The target is the putative 6-carboxy-5,6,7,8-tetrahydropterin synthase of Archaeoglobus fulgidus.

Target sequence: MEEEMIIGISTSFSAAHSIPGHKKCGKVHGHNFKVEVEISGKVKENGMVMDFFDLKRIVNEVVAKFDHTLLNEQIEIPTSENICLRIFSELAEKGLNVRRVRVAENEDKWAEIRR

Starting nanobody, numbered sequentially along the chain: QVQLQESGGGLVQPGGSLRLSCAASGFKIEYFVMSWVRQAPGEGREWVSYIIIVLDSTYYARSVKGRFTIARDNVKNTLYLLMDSLKSDDTAVYYCARSPTVPYKPESYDHWGQGTQVTVSS

The two are predicted to dock like this:
Amino acid sequence: MEEEMIIGISTSFSAAHSIPGHKKCGKVHGHNFKVEVEISGKVKENGMVMDFFDLKRIVNEVVAKFDHTLLNEQIEIPTSENICLRIFSELAEKGLNVRRVRVAENEDKWAEIRR
Amino acid sequence: QVQLQESGGGLVQPGGSLRLSCAASGFKIEYFVMSWVRQAPGEGREWVSYIIIVLDSTYYARSVKGRFTIARDNVKNTLYLLMDSLKSDDTAVYYCARSPTVPYKPESYDHWGQGTQVTVSS
């Protein structure tokens, strides 16, 4: 059996960024980033992969580092792709079996890692 | 504890080949960007190659493109650098490094190995 149960949550953070050398995005500007996270695991004897409150808390700990910040101070070129990679790595370091991270700068533009 | 351990360096003649390995422990490489970085005597550190493991996306410095191949084995949690057509200019200590994002600058790397020496004798 290669597949396990997938559970997910979403959250958001507000941050500014600039994309160095880009014609349109080279100046500092802000977004309300929406973050979607999916993890996998076996359903335990309590009926859960993981408590949703705990999952949300861990994800919020990671994204809180970006909230109300200039992302360029933490990520050299803070594209949605690089923000996505950062969140993917940080959630894995928190011990989660991360299957998907999606970072959307608005409803129309987003980047996603799926494992 | 995150650890990176390089191996496979040695003395080789120009035109020769080597395979470097980097055994990772304390984390799964598939969640990170993994890189090879080298330092020649008296020089600063020079980026060689990186791979965004989850995307299987590989990138090479112009000086090594076409000659070097970055590879991985997620089961063994090991990164490789396959070096062909070696030149004297490739003589350096080769480091394995980890970053959570594409490593545009040295501060992007959060963990380094101890390095393995590659010497290409003329």

All structures and outcomes below come from comparing computed models of the complex, and none is measured.

The first step changes the binder's glutamate 30 to isoleucine, in CDR1, and computed binding goes up. A salt bridge with the target's Arg115 gives way to packing against the same residue, suggesting that this arginine can serve as a surface as well as a charge. The variant becomes the current lead.

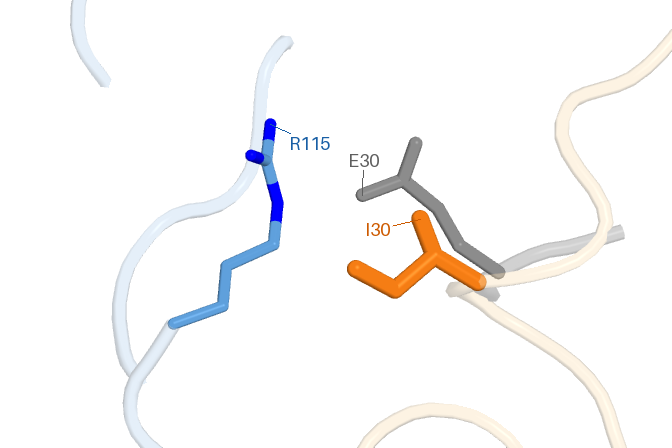
Glutamate 30 to isoleucine beside the target's Arg115, with the old side chain gray, the new one orange and target residues blue. Each close-up shows one of several predicted models, with close polar atoms joined by dashes; the description keeps to bonds found in a majority of the models.

Swapping phenylalanine 27 to histidine, also in CDR1, leaves predicted binding about the same. Phenylalanine makes no stable contact and histidine only grazes the target's Glu93, as befits a peripheral position. The swap is not kept.

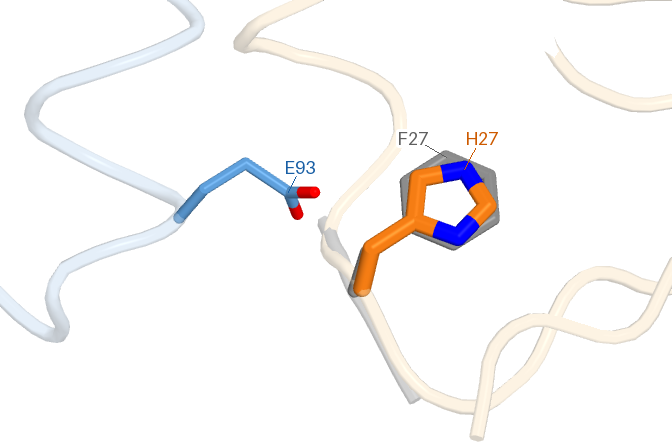
Phenylalanine 27 to histidine, with the target's Glu93.

Changing tyrosine 31 to lysine in the same loop is predicted to be severely damaging. The tyrosine lies against the target's Phe88, Ala92, Val98 and Arg115 and takes part in hydrogen bonds with Ser89, Asn97, Val98 and Arg115. With lysine, the binder cannot be placed reliably. A flexible, charged chain probably cannot stand in for the ring, and tyrosine stays.

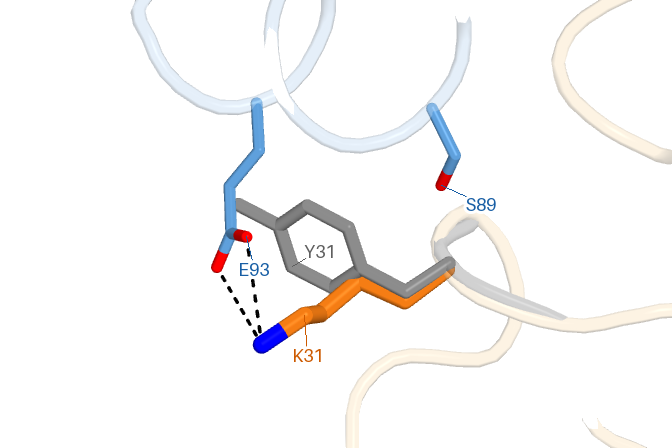
Tyrosine 31 to lysine, with the old binder overlaid on the new pose and the target's Ser89 and Glu93 drawn.

With isoleucine 30 to tyrosine, the nanobody is predicted to bind much more weakly. The new ring reaches the target's Phe88 as well as Arg115, but the binder's neighbouring Tyr31 loses its hold on the target's Asn97 and Val98. The added bulk may unsettle that neighbour, and the current lead keeps isoleucine.

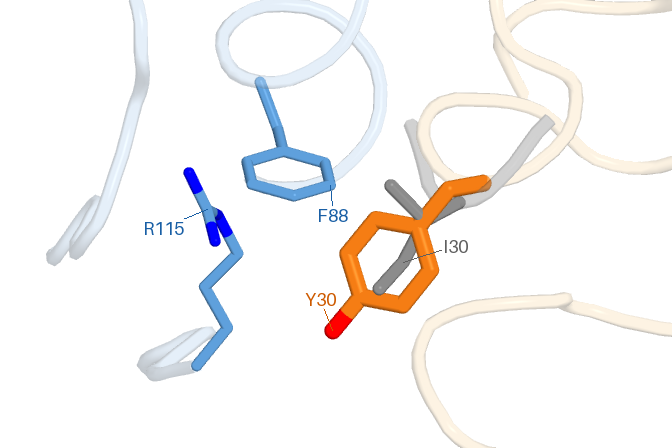
Isoleucine 30 to tyrosine, with the target's Phe88 and Arg115.

In CDR2, valine 54 to tyrosine sends computed binding sharply down. Valine rests on a hydrophobic patch formed by the target's Phe88 and Ile113, whereas the variant has no dependable modelled arrangement. The site may lack room for a large ring, and the swap is discarded.

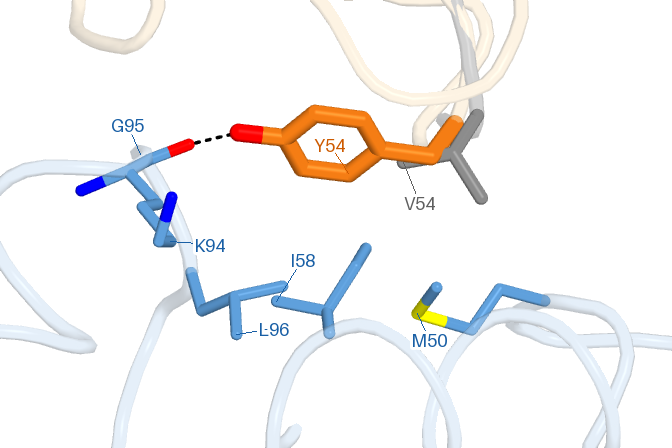
Valine 54 to tyrosine, with the old binder overlaid on the new pose and the target's Met50, Ile58, Lys94, Gly95 and Leu96 drawn.

The next step, serine 108 to asparagine in CDR3, is predicted to be advantageous. Serine has no lasting contact, and the longer amide just brushes the target's Glu76. Elsewhere in the loop, Thr101 gains packing and Val102 a backbone hydrogen bond with the target's Asn82, while Pro100 loses a backbone bond to the target's Ser89. The benefit may therefore come from a reseating of the loop. Asn108 joins the current lead.

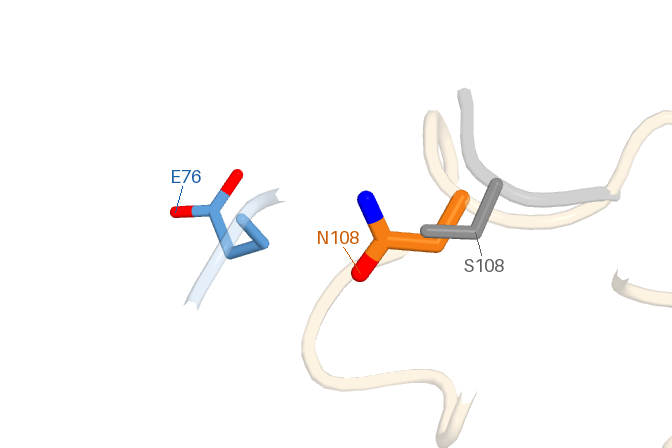
Serine 108 to asparagine, with the target's Glu76.

Swapping tyrosine 31 to asparagine lowers computed binding greatly. Asparagine retains the target's Ser89 and Ala92 and adds a hydrogen bond to Glu93, but gives up Phe88, Asn97, Val98 and Arg115. The binder's Arg98 also loses its salt bridge to Glu93. These losses seem to outweigh the gains, and the swap is dropped.

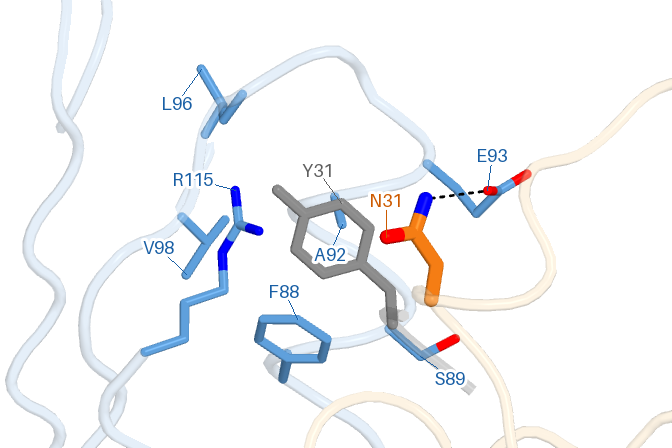
Tyrosine 31 to asparagine, with the target's Phe88, Ser89, Ala92, Glu93, Leu96, Val98 and Arg115.

Changing valine 54 to leucine is predicted to be highly damaging. In the current lead, valine meets the target's Phe88, Ile113 and Arg115; with leucine, the binder's placement becomes uncertain. Both residues are hydrophobic, so shape is the likelier cause, since leucine branches farther from the backbone. Valine remains.

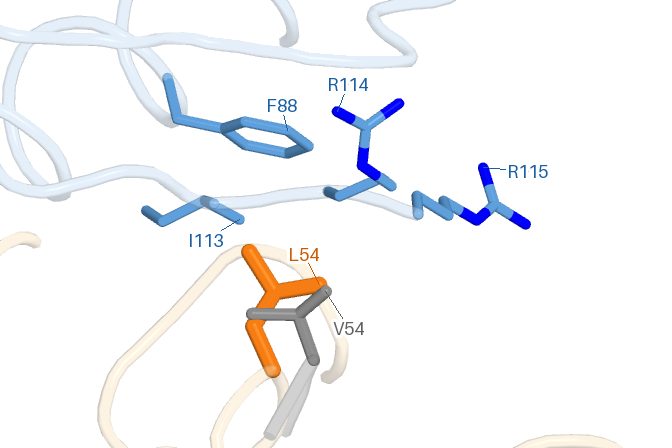
Valine 54 to leucine, with the target's Phe88, Ile113, Arg114 and Arg115.

After proline 103 to valine in CDR3, computed binding goes up slightly. Valine sits against the target's Glu76, where proline had no stable contact, and the binder's Tyr104 and Lys105 gain backbone hydrogen bonds to that glutamate. Removing proline's ring plausibly frees the backbone to make them. Meanwhile, the binder's Tyr31 loses its hydrogen bonds to the target's Asn97 and Val98. The swap is carried forward.

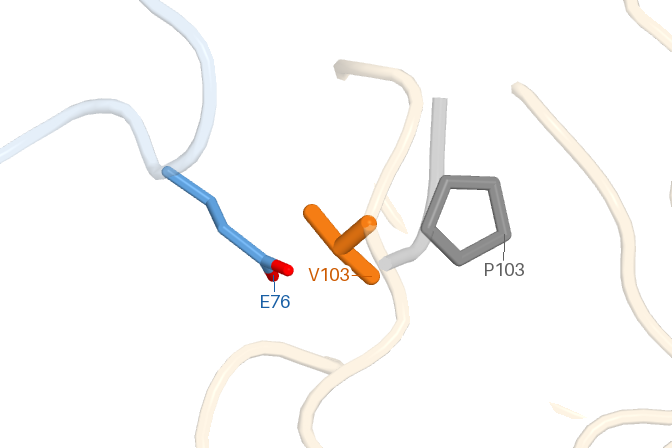
Proline 103 to valine, with the target's Glu76.

The adjacent swap, valine 102 to isoleucine, is predicted to be tolerated, with no clear gain. The backbone hydrogen bond to the target's Asn82 persists and the larger side chain adds packing there, but the binder's Val103 leaves the target's Glu76. These changes may cancel, and the current lead stands.

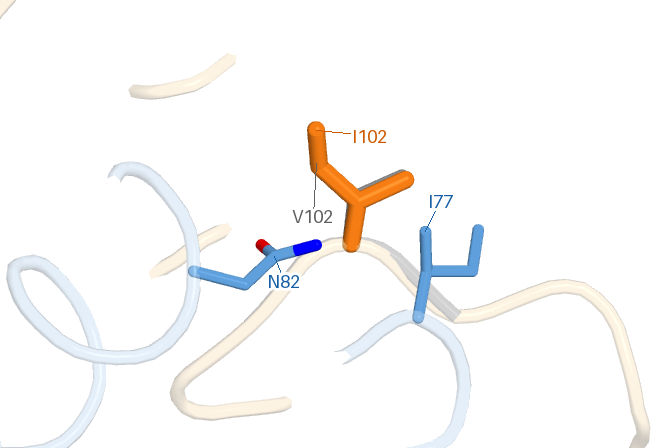
Valine 102 to isoleucine, with the target's Ile77 and Asn82.

Tyrosine 31 to asparagine is then tried again, and the nanobody is predicted to bind slightly more tightly. Asparagine keeps the target's Ser89 and Ala92, and trades Phe88 and Arg115 for packing and a hydrogen bond with Glu93. The only sequence difference from the earlier attempt is the binder's Val103. In this background, tyrosine has already lost its bonds to the target's Asn97 and Val98, so replacing it probably costs less. Asn31 enters the current lead.

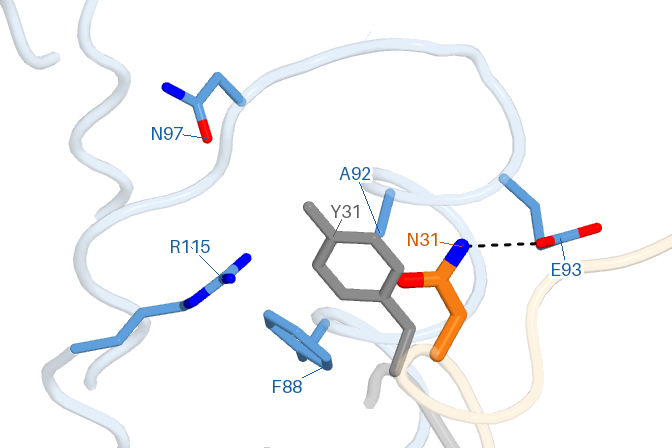
Tyrosine 31 to asparagine, with the target's Phe88, Ala92, Glu93, Asn97 and Arg115.

With phenylalanine 27 to tyrosine, computed binding holds steady. Either ring only skims the target's Glu93, so the added hydroxyl appears to have little to do. Phenylalanine is retained.

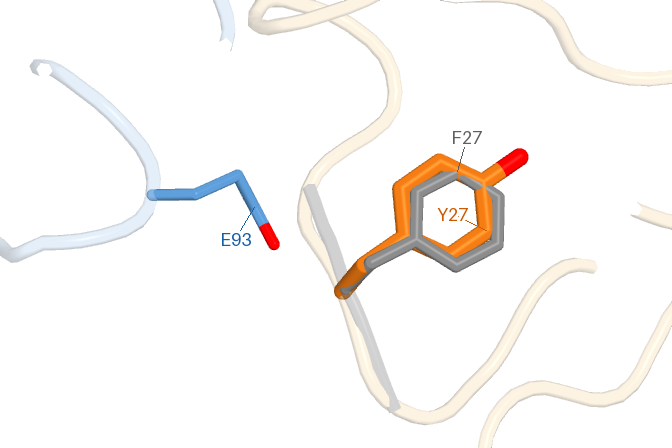
Phenylalanine 27 to tyrosine, with the target's Glu93.

The step from phenylalanine 32 to asparagine, in CDR1, brings computed binding down. The ring leans on the target's Glu93, whereas asparagine makes only glancing contact with Ser89 and Glu93. The smaller, polar side chain probably covers this helix less well, and it is not adopted.

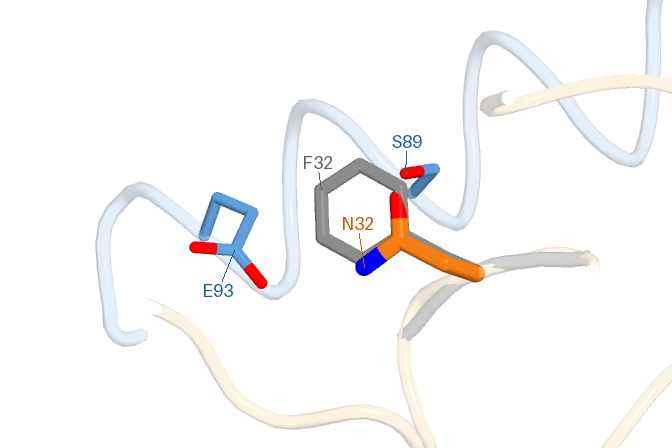
Phenylalanine 32 to asparagine, with the target's Ser89 and Glu93.

Swapping valine 102 to histidine gives a nanobody predicted to bind far more weakly. Valine bonds through its backbone to the target's Asn82, and the variant yields no trustworthy pose, so the contacts do not explain the loss. Since isoleucine is tolerated, the loop may prefer a branched aliphatic residue here. Valine stays.

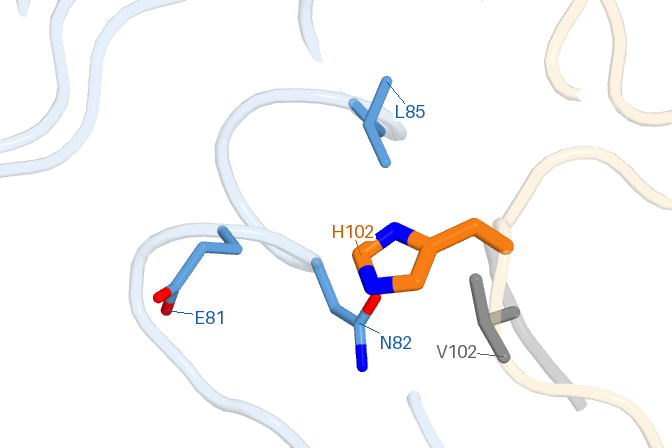
Valine 102 to histidine, with the target's Glu81, Asn82 and Leu85.

Changing valine 54 to isoleucine is predicted to be neutral. Isoleucine keeps the contact with the target's Phe88 and adds one with Arg115, while the binder's Asn31 loses its packing with the target's Glu93. Unlike leucine and tyrosine, isoleucine shares valine's branch at the beta carbon, which may be why it fits. The current lead is unchanged.

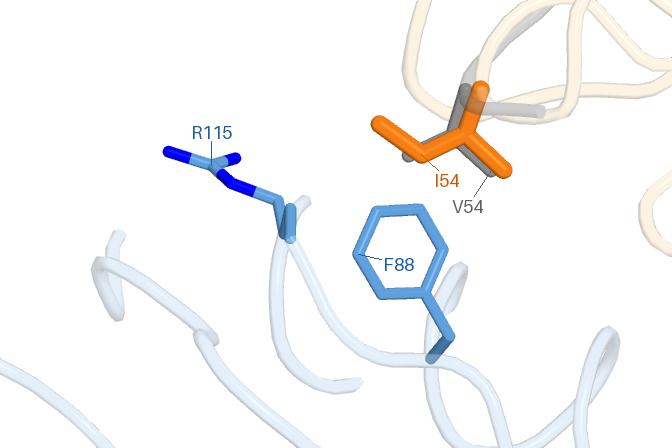
Valine 54 to isoleucine, with the target's Phe88 and Arg115.

The best design overall combines glutamate 30 to isoleucine, tyrosine 31 to asparagine, proline 103 to valine and serine 108 to asparagine. It is predicted to bind far more tightly than the starting nanobody, and its interface is modelled with confidence.

Final sequence: QVQLQESGGGLVQPGGSLRLSCAASGFKIINFVMSWVRQAPGEGREWVSYIIIVLDSTYYARSVKGRFTIARDNVKNTLYLLMDSLKSDDTAVYYCARSPTVVYKPENYDHWGQGTQVTVSS

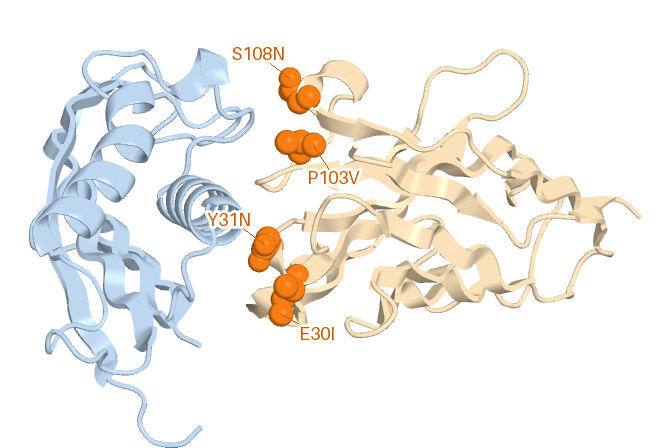
The whole final complex, with the target pale blue, the binder pale orange and side chains that differ from the start shown as orange spheres.

Against this target, the predictions favor a binder that covers the helix running through Asn82 to Glu93 and grips the loop around Glu76. On the helix, the binder's Asn31 and Phe32 meet Glu93, Ile52 meets Leu85, Val54 meets Phe88, and Pro100 to Val102 span Arg86 and Asn82. The binder's Val103, Tyr104, Lys105 and Asn108 converge on Glu76 through packing and hydrogen bonds.

The favored binder side chains are isoleucine at 30, an aromatic ring at 32, beta-branched hydrophobic residues at 54 and 102, valine over proline at 103 and asparagine at 108, while position 27 accepts each ring tried. Position 31 depends on context: tyrosine is strongly preferred alongside Pro103, and asparagine slightly preferred alongside Val103. The predictions argue against tyrosine at 30, lysine at 31, asparagine at 32, leucine or tyrosine at 54, and histidine at 102.